# Reading a minibinder interface on an oyster C-type lectin domain

The starting design is a 71-residue minibinder that lays a five-stranded sheet against a C-type lectin domain-containing protein from Ostreidae, the oysters. The target sequence may cover just one domain of that protein.

Target: MFSVNKNQRKCLCCPDLTGSDITDPEWESFIPPACATGYATYNYTDIQICLKYVSVPASYPEAAELCEAEGGDLIRLDSQLKHDIMTDYLVPIANGSTIDVWIQGEKYAGGYIFHDGSPFPTDFGTGTFCPVELNSDPNEIRFRAHGSTTFKCWDRAQHHLYSYLCEYYRRFTI

Starting binder: QMRLLKEVKLPSEEKARELVRELGAELEVEDPEYNYSAYLSPDGTLLVTVREIGPGVYRVFIFRQRRRSRQ

Predicted structure:
Amino acid sequence: MFSVNKNQRKCLCCPDLTGSDITDPEWESFIPPACATGYATYNYTDIQICLKYVSVPASYPEAAELCEAEGGDLIRLDSQLKHDIMTDYLVPIANGSTIDVWIQGEKYAGGYIFHDGSPFPTDFGTGTFCPVELNSDPNEIRFRAHGSTTFKCWDRAQHHLYSYLCEYYRRFTI
Amino acid sequence: QMRLLKEVKLPSEEKARELVRELGAELEVEDPEYNYSAYLSPDGTLLVTVREIGPGVYRVFIFRQRRRSRQ
């Protein structure tokens, strides 16, 4: 089990990362490289998740393309863990203000999907995924995270300009 | 879903408007505060975004998407 801890060096399974004279090869393999400049780093046993808030507002298509150009995509909120990580990352950025950021998602064919076509959570109150308030407007097919200390997913038309959250990850071969 | 077909950088808004016109796209949305505009082809399958990202630098994205009506 992993704890969500953005202080760069805490997870429940991690050794003390003060490490300058650690000679055990398993110790050193436990210290992954940092995420790219501008990205916050979230480390787990087999995955590193990297997040970057971009304050210059963009339309959804622009935001997604700009994240892709950096090797990632808009953040994919497919689990409670991802939602908790996003919240931990965004709360200090919001700094008491209400903010909106684009997140990955689309209404399609009567359902809700991520860019790869996998199901976006549509069940309110699951606790695993960001709650989504939906309406019947056929043009509001994209999603933003909205909040200050807690965040909800709201739908929006893709031409509106918002700050956005890029994500990439890497898996560690075991 | 949506797919980038082309990205170009153009030296002026007039050049960006020429490209938009050649694609047959019509203005859908404009936000002058962020020097942003978006254009949609009549059949809704091309979305063109234009943004001035610096003096004399107009970034144009051309996307393929599912058919959409004008907003």

Every structure and effect described here comes from a prediction model, and no binding was measured.

The sheet covers a target helix carrying P61, E62, E65 and L66. Binder residues M2, L4, L47, T49, F61 and F63 supply close side-chain contacts there, while R51 and R59 form salt bridges with target E62. Next to the helix, binder V29, D31, Y34 and Y36 meet target loops bearing P57, S59, H159 and L161. The binder's tail reaches further: Q65 hydrogen-bonds to target Q158, and R66 pairs with target E106 and rests against Y108.

Changes are written in binder numbering. Each design is built on, and compared with, the best one so far, which I call the working design.

## 1. Q65L

With Q65L, the modelled interface deteriorates sharply. The original glutamine, in the binder's tail, hydrogen-bonds to target Q158. Leucine has no side-chain donor or acceptor, and the model can no longer place the binder reliably. This suggests that the polar link matters, though there is no trustworthy structure to show what takes its place. Q65 stays.

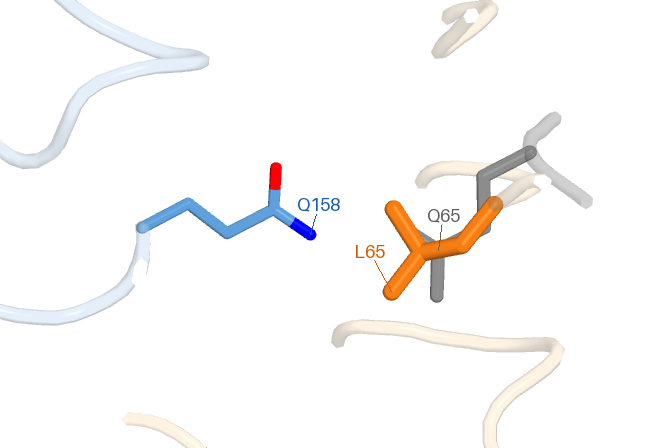
Q65L beside target Q158, with the old side chain in gray, the new one in orange and the target in blue. The close-ups each come from a single predicted structure, whose polar contacts are dashed; the text counts only contacts that most of the models share.

## 2. R67A

R67A is predicted to be helpful. Neither the arginine nor the alanine at this tail position makes lasting contact with the target, so the contacts do not explain the gain. A67 joins the working design.

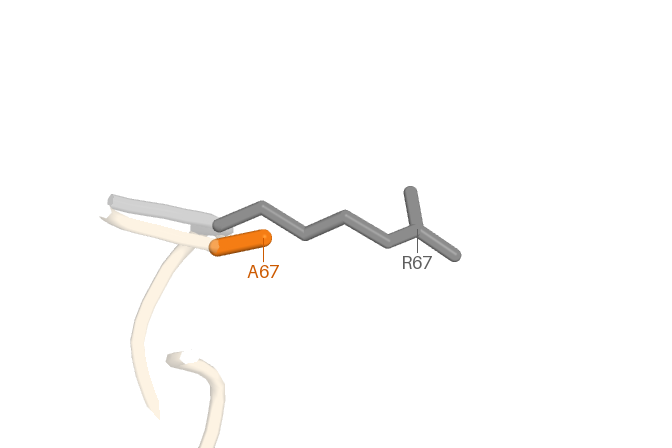
R67A, with no target residue near enough to be drawn.

## 3. Y36N/F63S/Q71R

Predicted affinity is far lower for Y36N/F63S/Q71R. In the working design, Y36 on strand 3 hydrogen-bonds to target S59 and also touches E62 and L161. F63 on strand 5 covers target P61 and E65, whereas the terminal Q71 only grazes target N139.

The variant has no reliable binding position. Trading two aromatic rings for small polar groups probably removes much of the contact surface, but the three changes cannot be separated. None is kept.

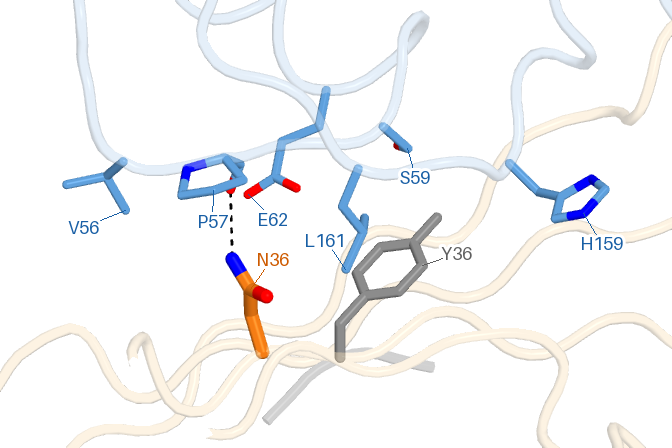
Y36N among target V56, P57, S59, E62, H159 and L161.

## 4. L4P/F63Y/R68E

The L4P/F63Y/R68E design is expected to be a much weaker binder. On strand 1, proline hardly reaches target E65, which leucine lay against. Tyrosine at 63 keeps target P61 but loses E65. In the tail, residue 68 leaves target I141 for K107 and a backbone hydrogen bond with P138.

The binder also moves: its Y36 gives up target S59 and E62, and its L47 leaves target P61. Proline lacks the backbone NH used in strand pairing, so a disturbed sheet is one possible cause. The set is dropped.

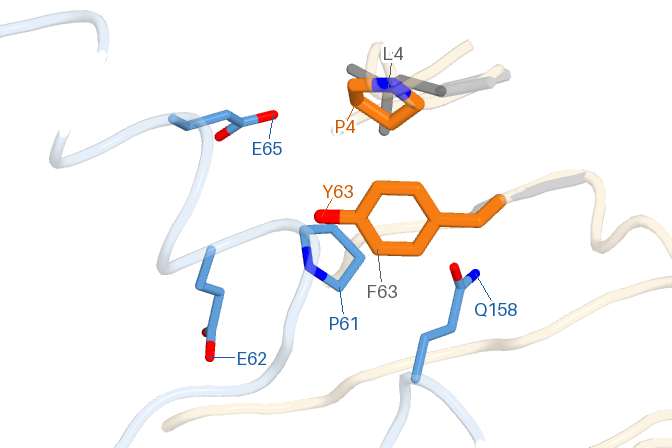
F63Y and L4P near target P61, E62, E65 and Q158, with the old binder overlaid on the new pose.

## 5. Q1L/R66E/R68Y

Together, Q1L/R66E/R68Y are predicted to be very harmful. Leucine at the N-terminus settles against target H115, which glutamine only brushed, and residue 68 moves from target I141 to N139. Glutamate at 66 loses both the salt bridge to target E106 and the contact with Y108. Binder Y36 also switches its hydrogen bond from target S59 to the backbone of H159.

Putting an acid where arginine paired with an acid is the likeliest problem, although it is not tested alone. The working design is unchanged.

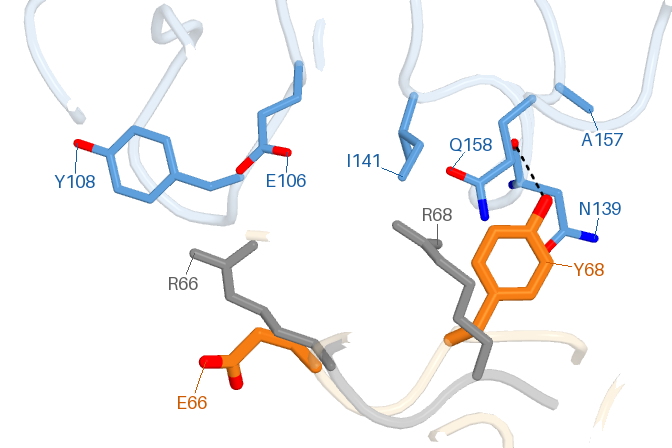
R68Y and R66E with target E106, Y108, N139, I141, A157 and Q158.

## 6. L4I/N35G/A38E

The modelled interface improves with L4I/N35G/A38E. Isoleucine keeps leucine's contact with target E65, and its beta-branched shape generally suits a strand. Position 35 stays clear of the target as either residue. Glutamate at 38, on strand 3, reaches target H159, which alanine did not, and binder R51 now lies closer against target E62.

The added reach to H159 is a plausible contributor, but the gain belongs to the group. All three changes are carried forward.

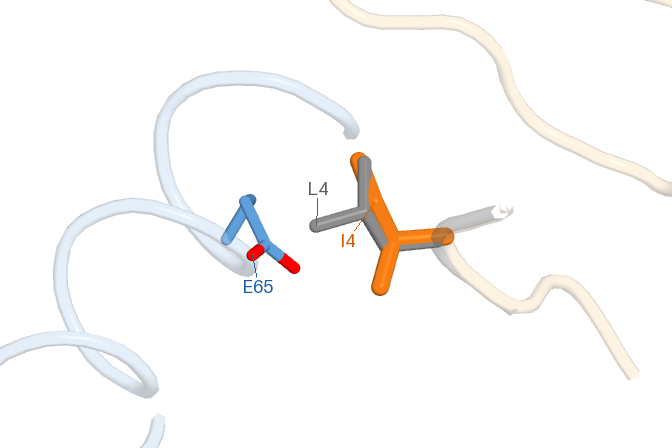
L4I next to target E65.

## 7. R59K/R66F

R59K/R66F lowers predicted affinity. On strand 5, R59 pairs with target E62 and touches L66, while the shorter lysine pairs with target E65 instead. Phenylalanine at 66 abandons target E106 and Y108 for P138 and N139, with a backbone hydrogen bond to the latter.

The binder slides, separating its M2, I4 and V29 from target P61, E65 and H159, respectively. The arginines may help hold the sheet in register, since keeping a positive charge at 59 does not preserve the pairing here. Both are retained.

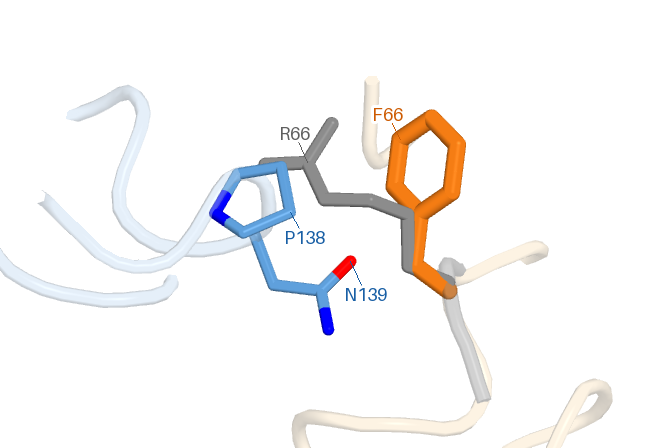
R66F by target P138 and N139, with the old binder superposed on the new pose.

## 8. Q71E

Q71E is predicted to be harmless, with no clear benefit either. The terminal glutamine touches target N139, and glutamate finds no consistent partner. That contact therefore seems to contribute little. The working design keeps Q71.

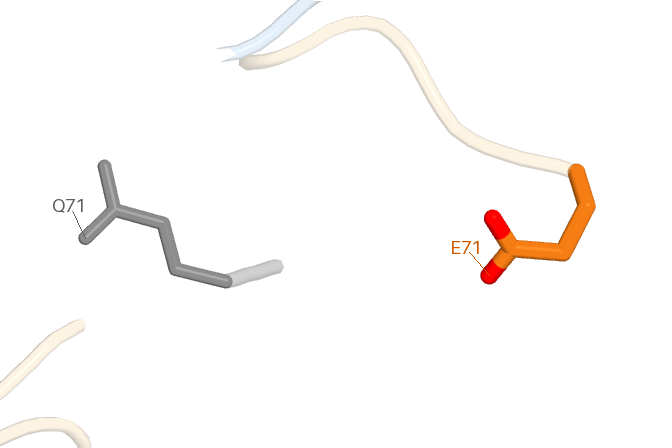
Q71E with the old binder overlaid on the new pose and no target residue close enough to show.

## 9. Y34A

Y34A alone makes the modelled interface deteriorate badly. From its loop, the tyrosine spans target P57 and L161, a nonpolar patch well suited to a broad ring. Alanine loses P57 and scarcely reaches L161.

The effects spread: binder D31 leaves target L161, and binder Q65 loses its hydrogen bond to target Q158, although Y36 picks up target H159. I infer that the ring both covers the patch and steadies the binder as a whole. Y34 stays.

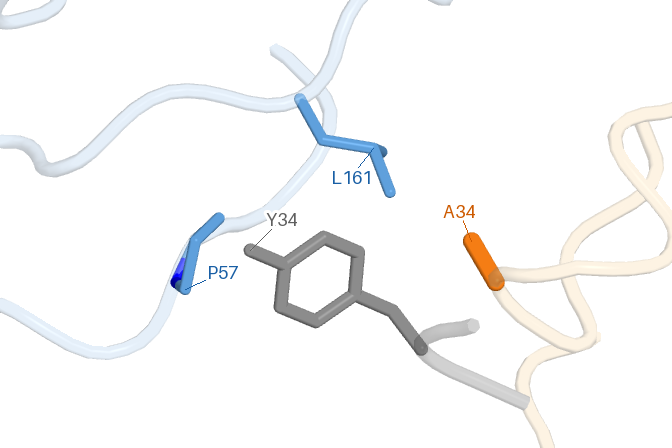
Y34A facing target P57 and L161.

## 10. Q1G/Y34S

A much weaker binder is expected from Q1G/Y34S. Glycine at the N-terminus makes a backbone hydrogen bond with target H115, where glutamine made only glancing contact. Serine at 34 still touches target L161 but misses P57. Binder D31 and Y36 also lose L161, and binder F61 loses target L66.

New contacts, such as binder M2 with target Y60, do not compensate. The result fits design 9, where a small residue at 34 was enough for a large predicted loss. Neither change is adopted.

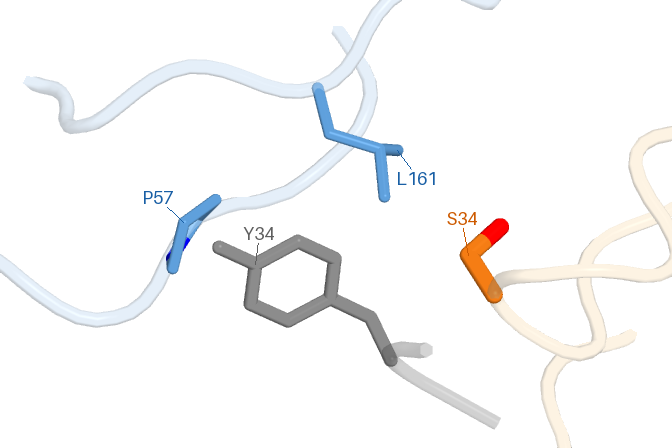
Y34S alongside target P57 and L161.

## 11. I4T/F63W

For I4T/F63W, predicted affinity falls steeply. Threonine is branched like isoleucine but smaller and more polar, and it loses target E65. Tryptophan at 63 also leaves E65, lying over target Y60 and P61 instead. Binder M2 loses target P61 as binder T49 gains it.

Both changes uncover E65, as happened in design 4. The nonpolar stem of that glutamate may be a useful surface, although neither design isolates the effect. I4 and F63 remain.

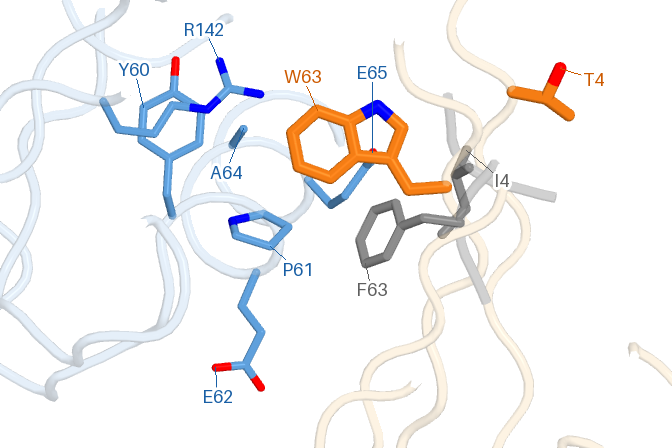
F63W and I4T around target Y60, P61, E62, A64, E65 and R142.

## 12. E7K/E28D

E7K/E28D is expected to give a stronger binder. On strand 1, the original glutamate has no regular partner, whereas lysine lies along target E65 and forms a salt bridge with it. Position 28, on strand 2, stays off the target with either acid.

Replacing a negative charge with a positive one beside an acidic helix is the natural explanation, though E28D could contribute indirectly. Both enter the working design.

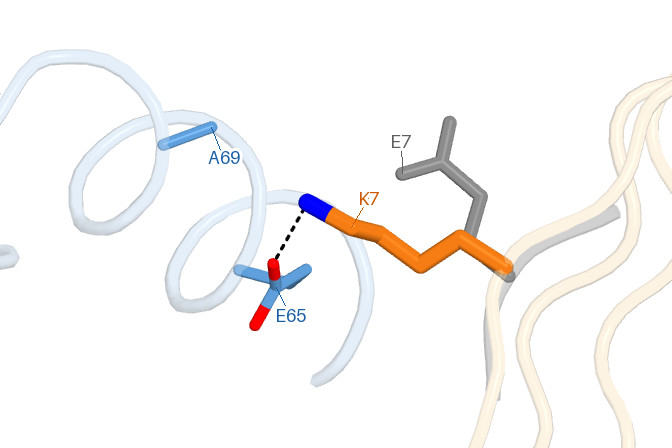
E7K near target E65 and A69.

## 13. T49I/F61Y

The pair T49I/F61Y is predicted to be strongly harmful. Isoleucine on strand 4 makes more contact than threonine, meeting target P61 and E62 where threonine only skimmed E62. Tyrosine at 61 keeps target E62 and E65 but loses L66.

Nearby, binder R59 loses its salt bridge to target E62, K7 no longer lies along target E65, and D31 leaves target L161. The extra bulk may crowd an already close fit. Both changes are discarded.

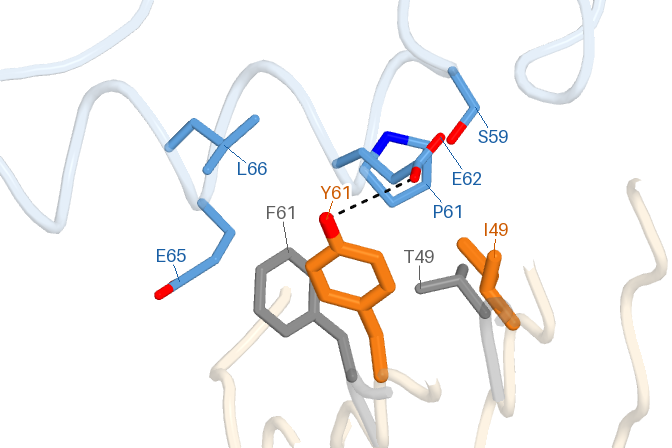
F61Y and T49I against target S59, P61, E62, E65 and L66.

## 14. Q65W

Predicted affinity is lower with Q65W. Tryptophan rests against target Q158 but does not reproduce glutamine's hydrogen bond. Taken with Q65L, this suggests that simple contact is a poor substitute for the polar pairing. The glutamine is kept.

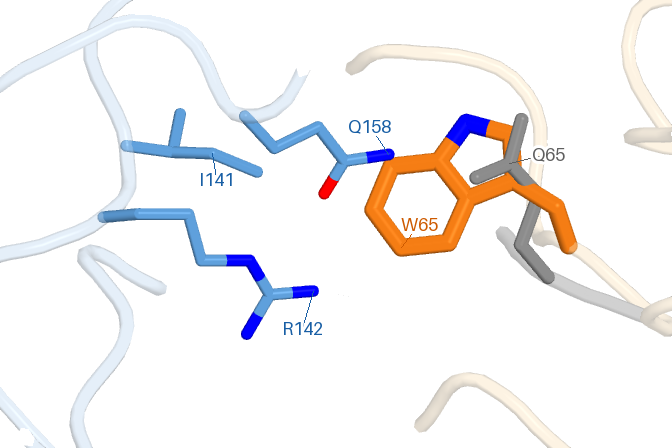
Q65W with target I141, R142 and Q158.

## 15. M2N/V29Q/F61K

The modelled interface deteriorates severely under M2N/V29Q/F61K. Previously, M2 touched target P61, V29 touched target H159, and F61 covered target E62, E65 and L66. With all three made polar, the model finds no dependable arrangement for the complex.

Lysine might look attractive near two glutamates, but it cannot offer the ring's flat surface. Its own effect is unresolved here, and the set is rejected.

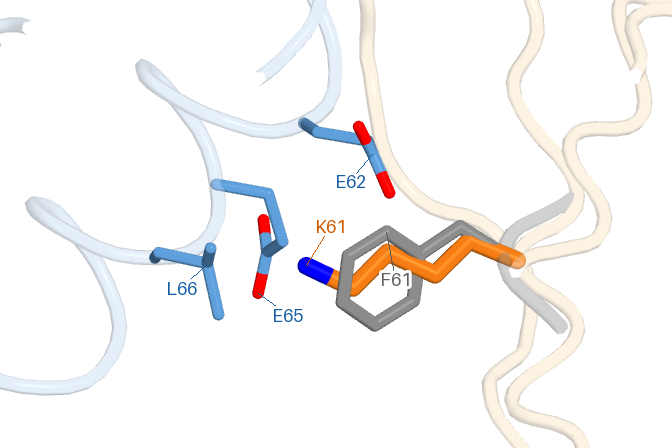
F61K near target E62, E65 and L66, with the variant laid onto the earlier design's pose.

## 16. I4F/Y34S/G54A

I4F/Y34S/G54A is expected to bind far more weakly. The binder docks in a different way altogether: residue 4 leaves target E65 for P92 and N95, and residue 34 leaves target P57 and L161 for T126. Position 54, on strand 4, remains out of contact.

Losing Y34 is a reasonable suspect given design 9, though the larger residue at 4 may contribute too. Nothing is carried forward.

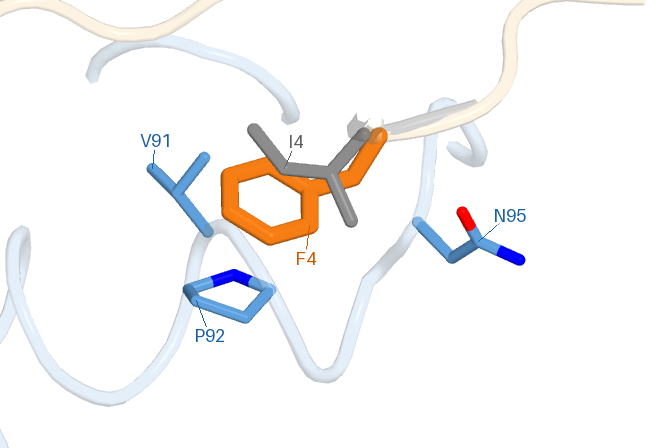
I4F by target V91, P92 and N95, with the old binder overlaid on the new pose.

## 17. Y36F/F63L

Y36F/F63L brings a large drop in predicted affinity. Phenylalanine at 36 lacks the hydroxyl for the hydrogen bond to target S59, and the contacts with E62 and L161 disappear as well. Leucine at 63 holds neither target P61 nor E65. The binder is displaced, and its E38 leaves target H159.

Hydrophobicity alone appears insufficient across these two positions, though their shares of the loss are unknown. Both changes are dropped.

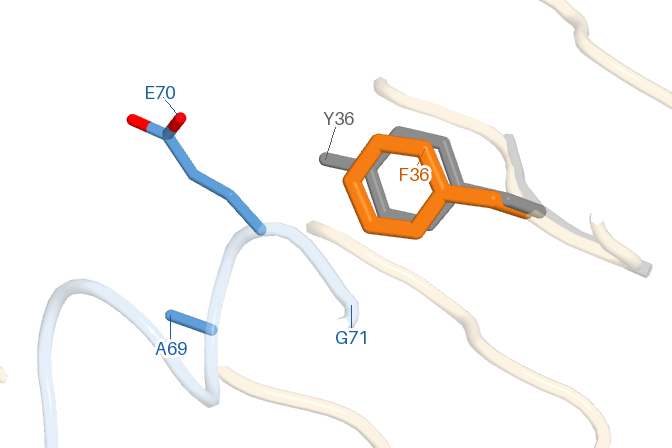
Y36F near target A69, E70 and G71, with the old binder superposed on the new pose.

## What the predictions favor on this target

The best overall is design 12, carrying L4I/E7K/E28D/N35G/A38E/R67A. Its interface is modelled with confidence, and it is expected to be a much stronger binder than the starting design.

Final binder: QMRILKKVKLPSEEKARELVRELGAELDVEDPEYGYSEYLSPDGTLLVTVREIGPGVYRVFIFRQRARSRQ

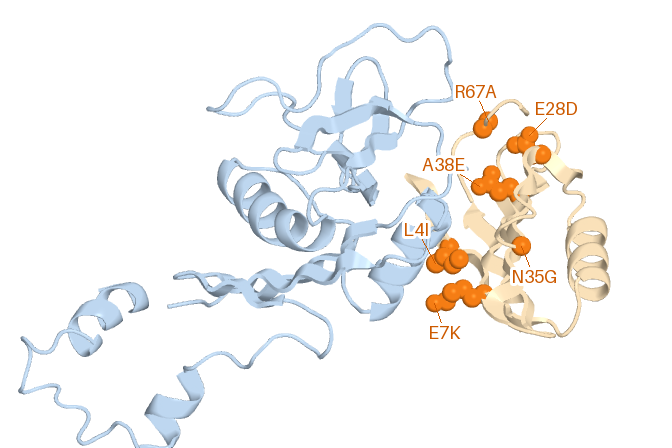
The final complex, with the target in pale blue, the binder in pale orange and side chains that differ from the start as orange spheres.

On the target helix, the predictions favor close nonpolar cover bordered by positive charge. Binder M2, I4, L47, F61 and F63 cover target P61, L66 and the acidic side chains, while binder R51 and R59 pair with target E62, and K7 pairs with E65.

On the neighbouring loops, they favor a large ring at binder position 34 over target P57 and L161, and a tyrosine at 36 that can hydrogen-bond to target S59. Binder V29 and E38 meet target H159. In the tail, glutamine at 65 suits target Q158, and arginine at 66 suits target E106 and Y108, while the contact from position 71 looks dispensable.

The clearest things to avoid, because they were tested singly, are shrinking Y34 and replacing Q65 with a hydrophobic residue. Combined changes also argue against removing the interface arginines, making the nonpolar face polar, or resizing the residues at 36, 49, 61 and 63. The gains in predicted affinity all come from designs that leave those residues intact and adjust their surroundings.